The target is 4a-hydroxytetrahydrobiopterin dehydratase from Candidatus Amesbacteria: MVDDWKPEKGKLVRELILEDFDAAVKLVNRIAVIAGELDHHPDIRIYDYKKLRIELYSHKEKRVTEKDWELAQRIEELLQFNGGQVKA

The starting binder is a 118-residue nanobody (VHH): QVQLQESGGGLVQPGGSLRLSCAASGSDFRILFTGWYRQVPGKERELVATIFHGGDTFFADSARGRFTISRGNAKNTVYLQMNNLKPEDTAVYYCWSVPLGSKVGHTWGQGTQVTVSS

The predicted pose of the binder on its target:
């Protein structure tokens, strides 16, 4: 599993390695539902077969905004959805 | 649930410094982000600084170079060190966090007043 969210060039970035391409596409589709609910959309790239890069940034405001932080939270909760919570 | 308690606000002269503290308690959840917003009456709140779970930091342009944000390794506390304060920094400063697994999204503290006055 790739590390947590991190800042990169003024954006919020999350990188993942999934089981296969189909898993990556399925995850993108679930993220799309969240983005639609928030009316706020990430930049998403599937590459190298099963790698997924998510970038959050508010292009209209030209900065990271409250909507980006909220979207990051919702995406991360999706990633950790499978029952019991792991405490740090 | 995560509960946040700010401290360290007050009255300071221009050019002075203040250190704000945000203590998190009651957490059963991993915290993704912790940081500070500020709000001047009649204006929308603005981000000041954020510290990520992994320790990286993010600053608004207005804070870069004058403020730093850090975490106590053995403590549930995040600090905002504010140097070379200006009257324009006068605002209510809110600690906020983004926990994992919370249904309410962001968690906010009660706010602490910072007043920079000559």
């Amino acid at each position: 599993m790739v590390d947590d969210w991190k800042p990169e060039k003024g954006k919020l970035v999350r990188e993942l390695i999934l089981e296969d391409f189909d898993a990556a596409v399925k995850l993108v589709n679930r993220i799309a539902v969240i983005a639609g609910e928030l009316d706020h959309h990430p930049d998403i790239r599937i590459y190298d077969y099963k790698k997924l890069r998510i970038e959050l940034y508010s292009h209209k405001e030209k900065r990271v905004t409250e909507k980006d932080w909220e979207l990051a939270q919702r995406i991360e909760e999706l990633l950790q959805f499978n029952g019991g919570q792991v405490k740090a | 649930q995560v509960q946040l308690q700010e401290s360290g606000g007050g009255l300071v002269q221009p050019g002075g410094s203040l250190r704000l503290s945000c203590a998190a308690s009651g957490s059963d959840f991993r915290i993704l982000f912790t940081g500070w917003y500020r709000q001047v009456p009649g204006k929308e709140r603005e981000l000041v600084a954020t510290i990520f779970h992994g320790g990286d930091t993010f600053f608004a342009d207005s804070a870069r170079g004058r403020f730093t944000i850090s975490r106590g390794n053995a403590k549930n506390t995040v600090y905002l060190q504010m140097n070379n304060l200006k009257p324009e920094d006068t605002a209510v400063y809110y600690c906020w966090s983004v926990p994992l697994g919370s249904k309410v999204g962001h968690t906010w503290g009660q706010g602490t007043q910072v007043t920079v006055s000559s």

The site joins a helical face of the target, including W69, A72, Q73 and the acidic E66, E76 and E77, to strand and loop residues such as D4, W5, P7 and V64. Numbering is sequential along each chain and follows no antibody scheme. All structures are computed models, and all effects on binding are predicted from them, not measured. Each variant is built on and compared with the baseline, the best design so far, and its replacements carry forward only where stated.

## Variant 1: position 58

The replacement is F to P at position 58 in CDR2, where the ring contacts target G10, V64 and W69. Modeling suggests a large loss of affinity. No reliable binding pose emerges, perhaps because proline both removes nonpolar surface and constrains the backbone.

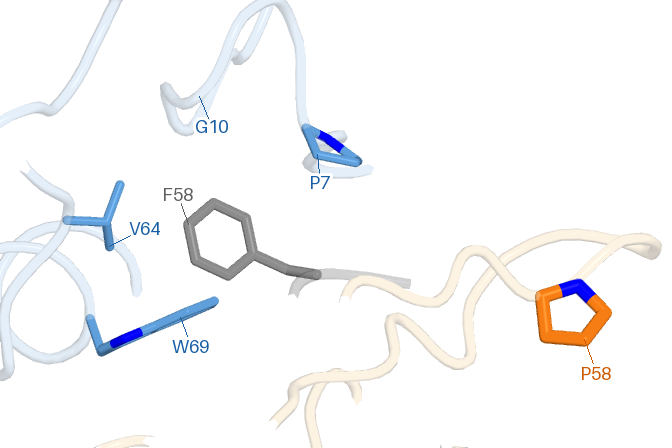
F to P at position 58, overlaid on the baseline pose, with the old side chain gray, the new one orange and target P7, G10, V64 and W69 blue. Dashes in these pictures mark polar contacts in a single prediction; the text counts only contacts that most of the models share.

## Variant 2: position 33

Binder F33 in CDR1 rests against target W5, W69 and A72. Replacing F with W at position 33 is predicted to be highly detrimental to binding. The binder cannot be placed with confidence, and the indole may be too large for this space.

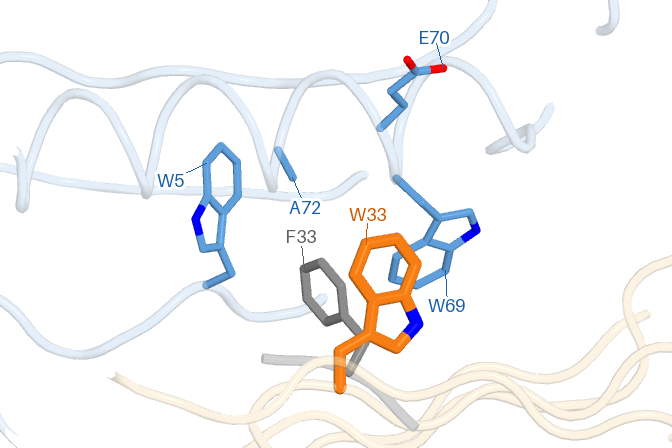
F to W at position 33, overlaid on the baseline pose, with target W5, W69, E70 and A72.

## Variant 3: position 96

W to R at position 96 alters a CDR3 residue that lies against target W69. In this binder, the replacement is expected to impair binding severely. The pose is unresolved, and a flexible, charged side chain probably substitutes poorly for the broad ring.

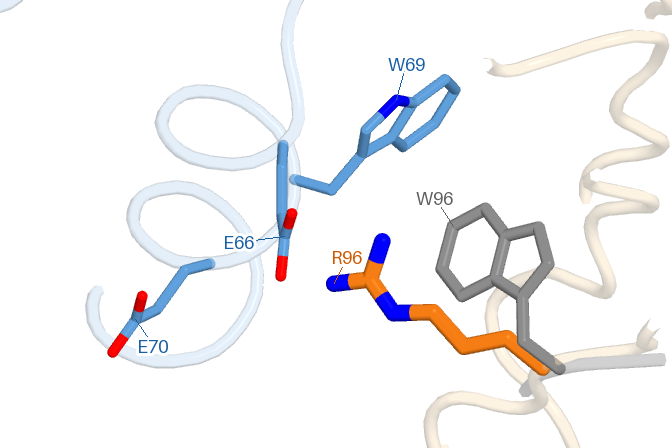
W to R at position 96, overlaid on the baseline pose, with target E66, W69 and E70.

## Variant 4: position 52

F to I at position 52 replaces a CDR2 ring touching target W5, K6, P7, L12 and W69. This sequence is predicted to bind more loosely. Its contacts are uncertain, but the shorter, branched isoleucine plausibly cannot span the same patch.

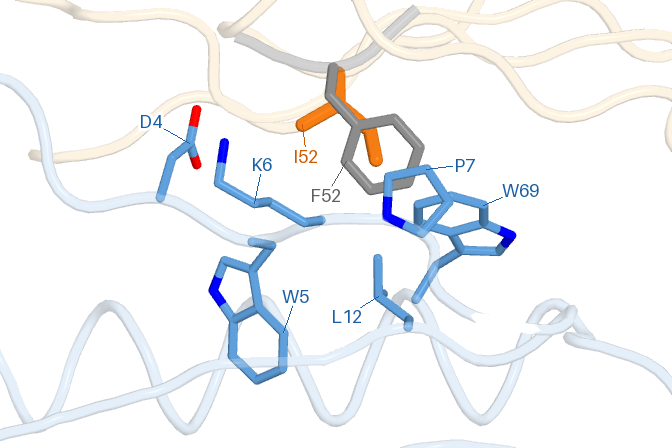
F to I at position 52, with target D4, W5, K6, P7, L12 and W69.

## Variant 5: position 30

Binder R30 in CDR1 forms salt bridges with target D4 and E76 and touches A88. Carrying R to E at position 30, the binder is greatly impaired in modeled binding. No dependable pose results, possibly because the target's acidic residues repel glutamate.

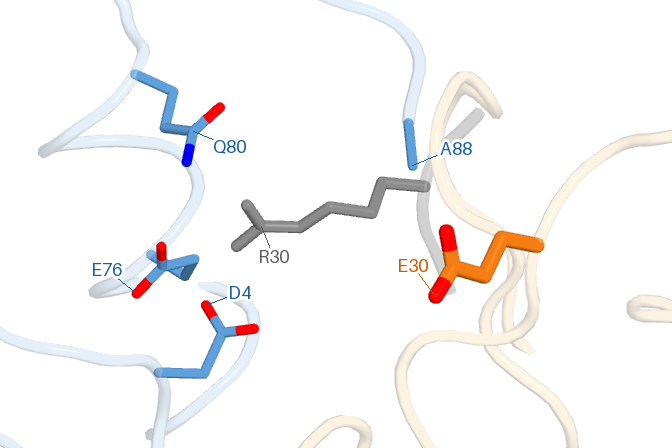
R to E at position 30, overlaid on the baseline pose, with target D4, E76, Q80 and A88.

## Variant 6: position 33

F to Y at position 33 adds a hydroxyl to the ring that meets target W5, W69 and A72. Compared with the baseline, the variant shows a large loss of predicted affinity. Its placement is uncertain, and the site may lack room or a polar partner for the hydroxyl.

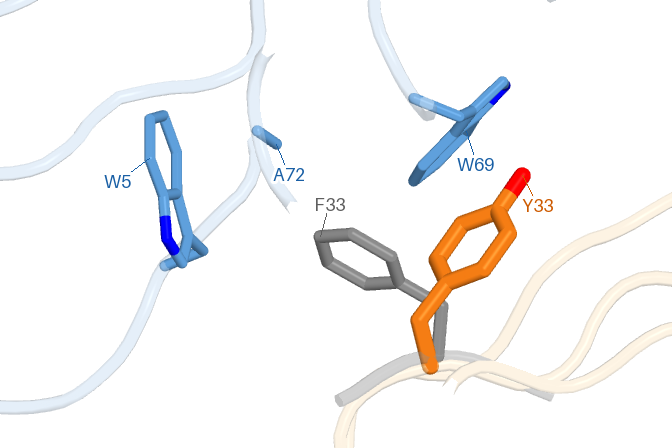
F to Y at position 33, overlaid on the baseline pose, with target W5, W69 and A72.

## Variant 7: position 32

Binder L32 in CDR1 lies against target E76. Modeling suggests that, with L to F at position 32, the binder loses much of its affinity. The ring may crowd the interface, although there is no trustworthy pose to confirm this.

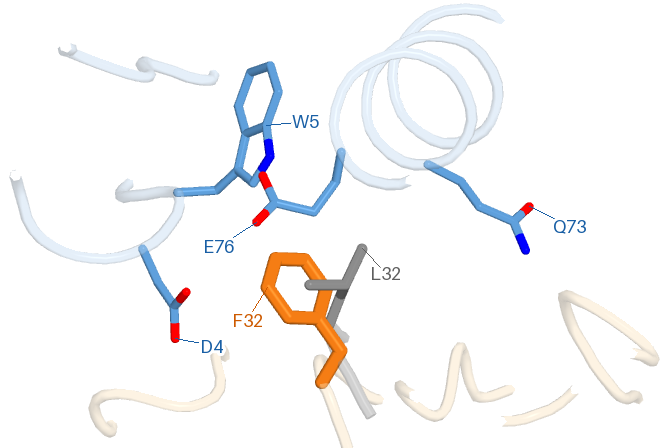
L to F at position 32, overlaid on the baseline pose, with target D4, W5, Q73 and E76.

## Variant 8: positions 33 and 58

This variant combines F to L at position 33 with F to W at position 58. The former ring contacts target W5, W69 and A72, and the latter G10, V64 and W69. The pair is predicted to be strongly detrimental to binding. The complex is poorly defined. Altered fit around target W69 is a possible cause, but neither replacement can be singled out.

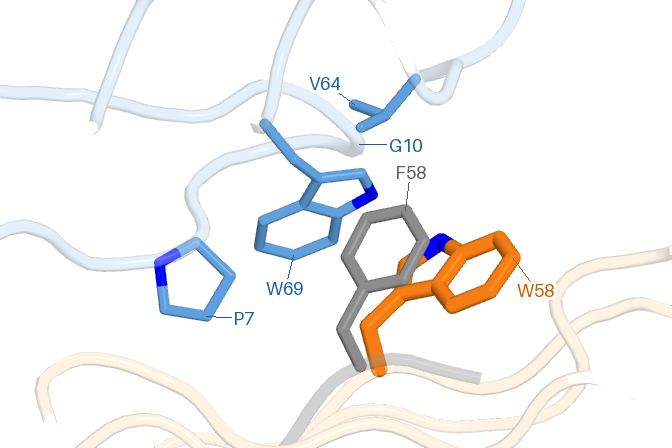
F to W at position 58, overlaid on the baseline pose, with target P7, G10, V64 and W69.

## Variant 9: positions 52 and 102

F to S at position 52 accompanies S to R at position 102 in CDR3. Binder F52 covers the patch around target W5 and P7, while binder S102 only grazes target E77. Together, the replacements are expected to impair binding severely. No clear pose emerges. Losing the ring is a plausible cause, as in variant 4, but the arginine may also contribute.

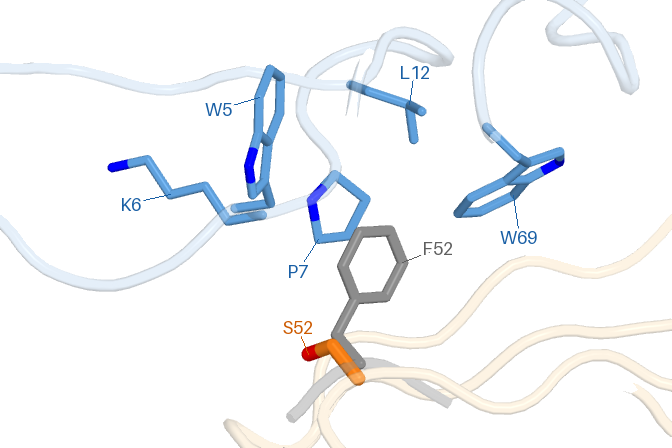
F to S at position 52, overlaid on the baseline pose, with target W5, K6, P7, L12 and W69.

## Variant 10: position 98

V to A at position 98 shortens a CDR3 side chain that touches target Q73. This sequence is predicted to bind more tightly and becomes the baseline. Alanine keeps the contact, while binder L32 now reaches target Q73 and binder H106 reaches target W69. The smaller residue probably lets the loops settle closer to the helix.

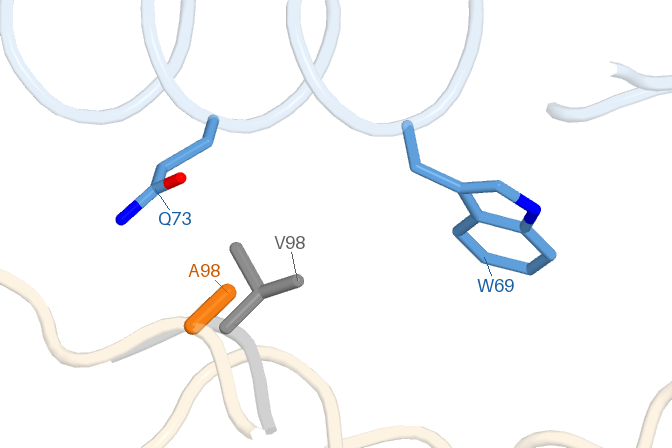
V to A at position 98, with target W69 and Q73.

## Variant 11: position 100

Binder L100 in CDR3 lies along target E76 and E77. Carrying L to F at position 100, the binder is greatly impaired in predicted binding. The new contacts cannot be assigned reliably, and a rigid ring may fit this helical surface less well than leucine.

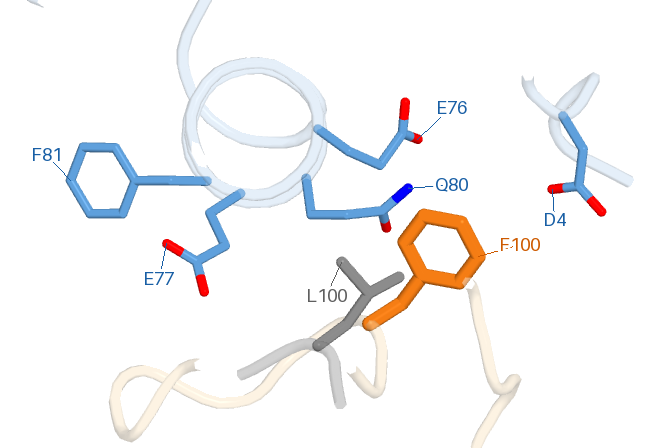
L to F at position 100, with target D4, E76, E77, Q80 and F81.

## Variant 12: position 96

W to I at position 96 exchanges the ring beside target W69 for an aliphatic group. Relative to the baseline, the variant shows a large loss of computed affinity. As with arginine here, the pose is unresolved, suggesting that the indole's size and shape matter beyond its hydrophobicity.

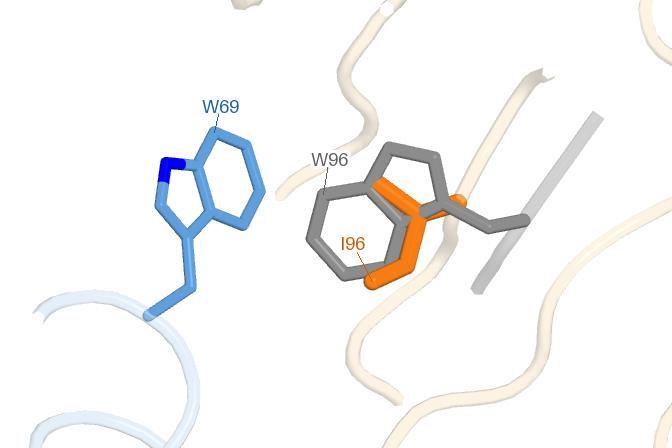
W to I at position 96, with target W69.

## Variant 13: position 32

In the current baseline, binder L32 touches target W5, Q73 and E76. Modeling suggests that, with L to I at position 32, the binder loses affinity. Isoleucine keeps Q73 and E76 but misses W5, perhaps because it branches nearer the backbone. Binder Y37 also loses contact with target E66, although binder G105 gains a backbone hydrogen bond to target Q73.

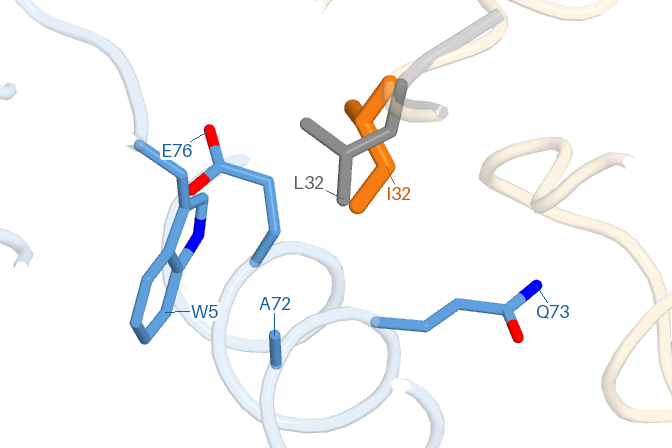
L to I at position 32, with target W5, A72, Q73 and E76.

## Variant 14: position 50

Binder T50 in CDR2 sits against target W69. T to L at position 50 is predicted to be highly detrimental to binding. The variant has no well-defined placement, possibly because leucine intrudes on the space that the target's ring occupies.

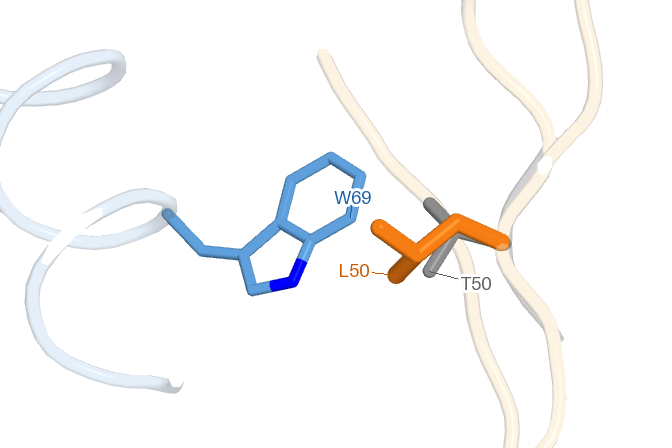
T to L at position 50, overlaid on the baseline pose, with target W69.

## Variant 15: position 30

R to S at position 30 removes an arginine that, in this baseline, forms a salt bridge with target D4. The replacement is expected to have little effect on binding and is not kept. Serine makes no stable target contact, while binder H53 gains one with target V2. The bridge thus appears dispensable here, so variant 5 more likely reflects the added negative charge.

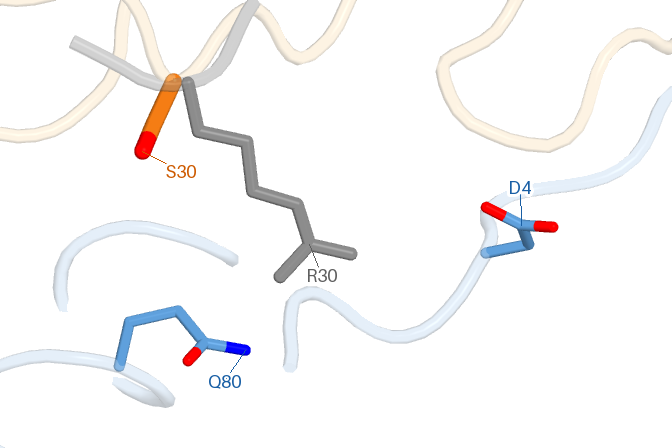
R to S at position 30, with target D4 and Q80.

## Variant 16: position 53

H to R at position 53 changes a CDR2 residue that only brushes target D4. This sequence is predicted to bind more tightly and becomes the baseline, retaining binder A98. The arginine forms salt bridges with target D4 and E76 and lies against E76. These attractions apparently outweigh the nearby positive charge of target R14.

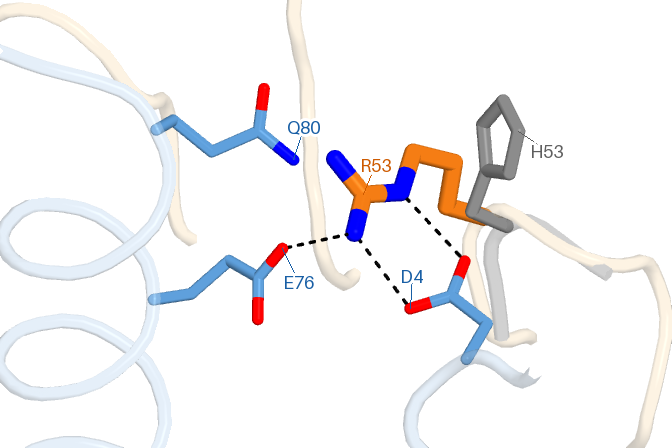
H to R at position 53, with target D4, E76 and Q80.

## Variant 17: position 32

L to F at position 32 recurs, now alongside binder A98 and R53, with the leucine touching target W5, Q73 and E76. Carrying it, the binder is greatly impaired in modeled binding. The ring keeps those contacts and adds target A72, but binder F33 loses A72 and binder R53 no longer rests against target E76. The added bulk seems to displace its neighbors.

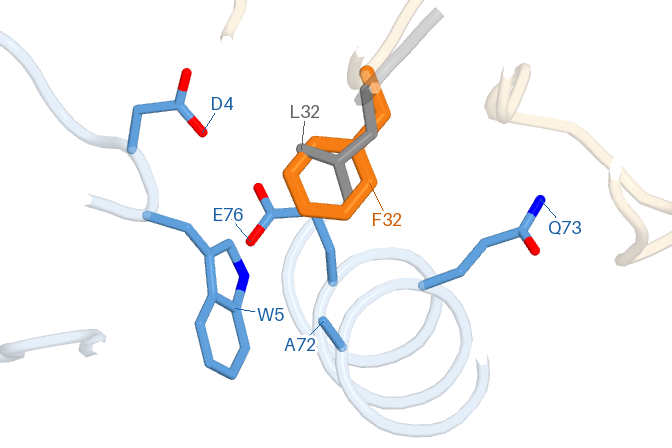
L to F at position 32, with target D4, W5, A72, Q73 and E76.

## Variant 18: positions 58 and 106

F to M at position 58 accompanies H to V at position 106 in CDR3. The phenylalanine contacts target G10, V64 and W69, and the histidine target W69 and E70. Compared with the baseline, the variant shows a gain in predicted affinity, and both replacements are kept.

Methionine retains the ring's partners and adds target P7, while valine only skims target W69, E70 and Q73. In the binder's framework, Y37 gains a hydrogen bond to target W69 and W108 reaches target E66. Packing is lost between binder L32 and target Q73, and between binder R53 and target E76. The pair may let the framework sit closer, but their separate contributions are unknown.

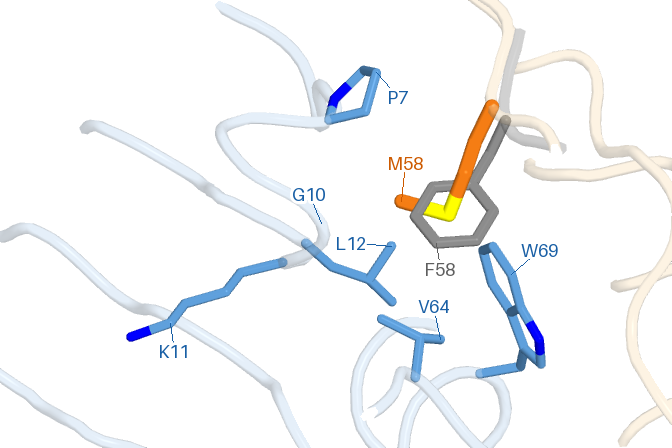
F to M at position 58, with target P7, G10, K11, L12, V64 and W69.

## Final design and target preferences

The best design carries V to A at position 98, H to R at position 53, F to M at position 58 and H to V at position 106, and its predicted binding is far better than that of the starting binder.

Its sequence is: QVQLQESGGGLVQPGGSLRLSCAASGSDFRILFTGWYRQVPGKERELVATIFRGGDTMFADSARGRFTISRGNAKNTVYLQMNNLKPEDTAVYYCWSAPLGSKVGVTWGQGTQVTVSS

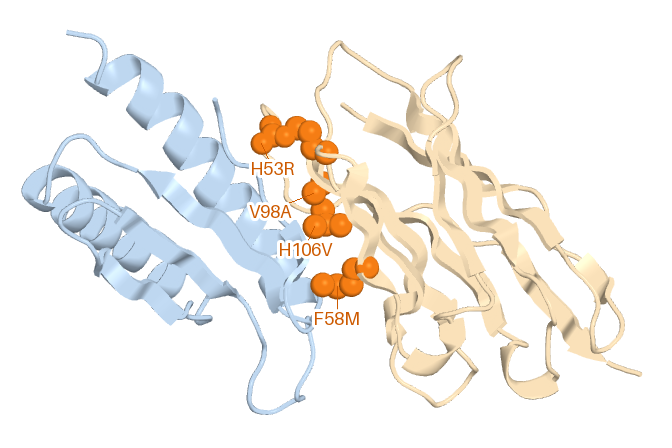
The final complex, with the target pale blue, the binder pale orange and side chains that differ from the start as orange spheres.

The predictions favor a closely fitted, largely nonpolar surface around target W69 and W5. On the binder, this means phenylalanine at 33 and 52, tryptophan at 96, a compact threonine at 50 and, at least when paired with valine at 106, methionine at 58. Along the target helix, they favor a small alanine at binder position 98 and leucine at 32 and 100. Target D4 and E76 are well served by arginine at binder position 53, while position 30 tolerates a neutral serine.

The predictions disfavor negative charge at binder position 30, added bulk at 32, 33, 50 or 100, isoleucine at 32, proline at 58, and removal of the aromatic rings at 52 and 96.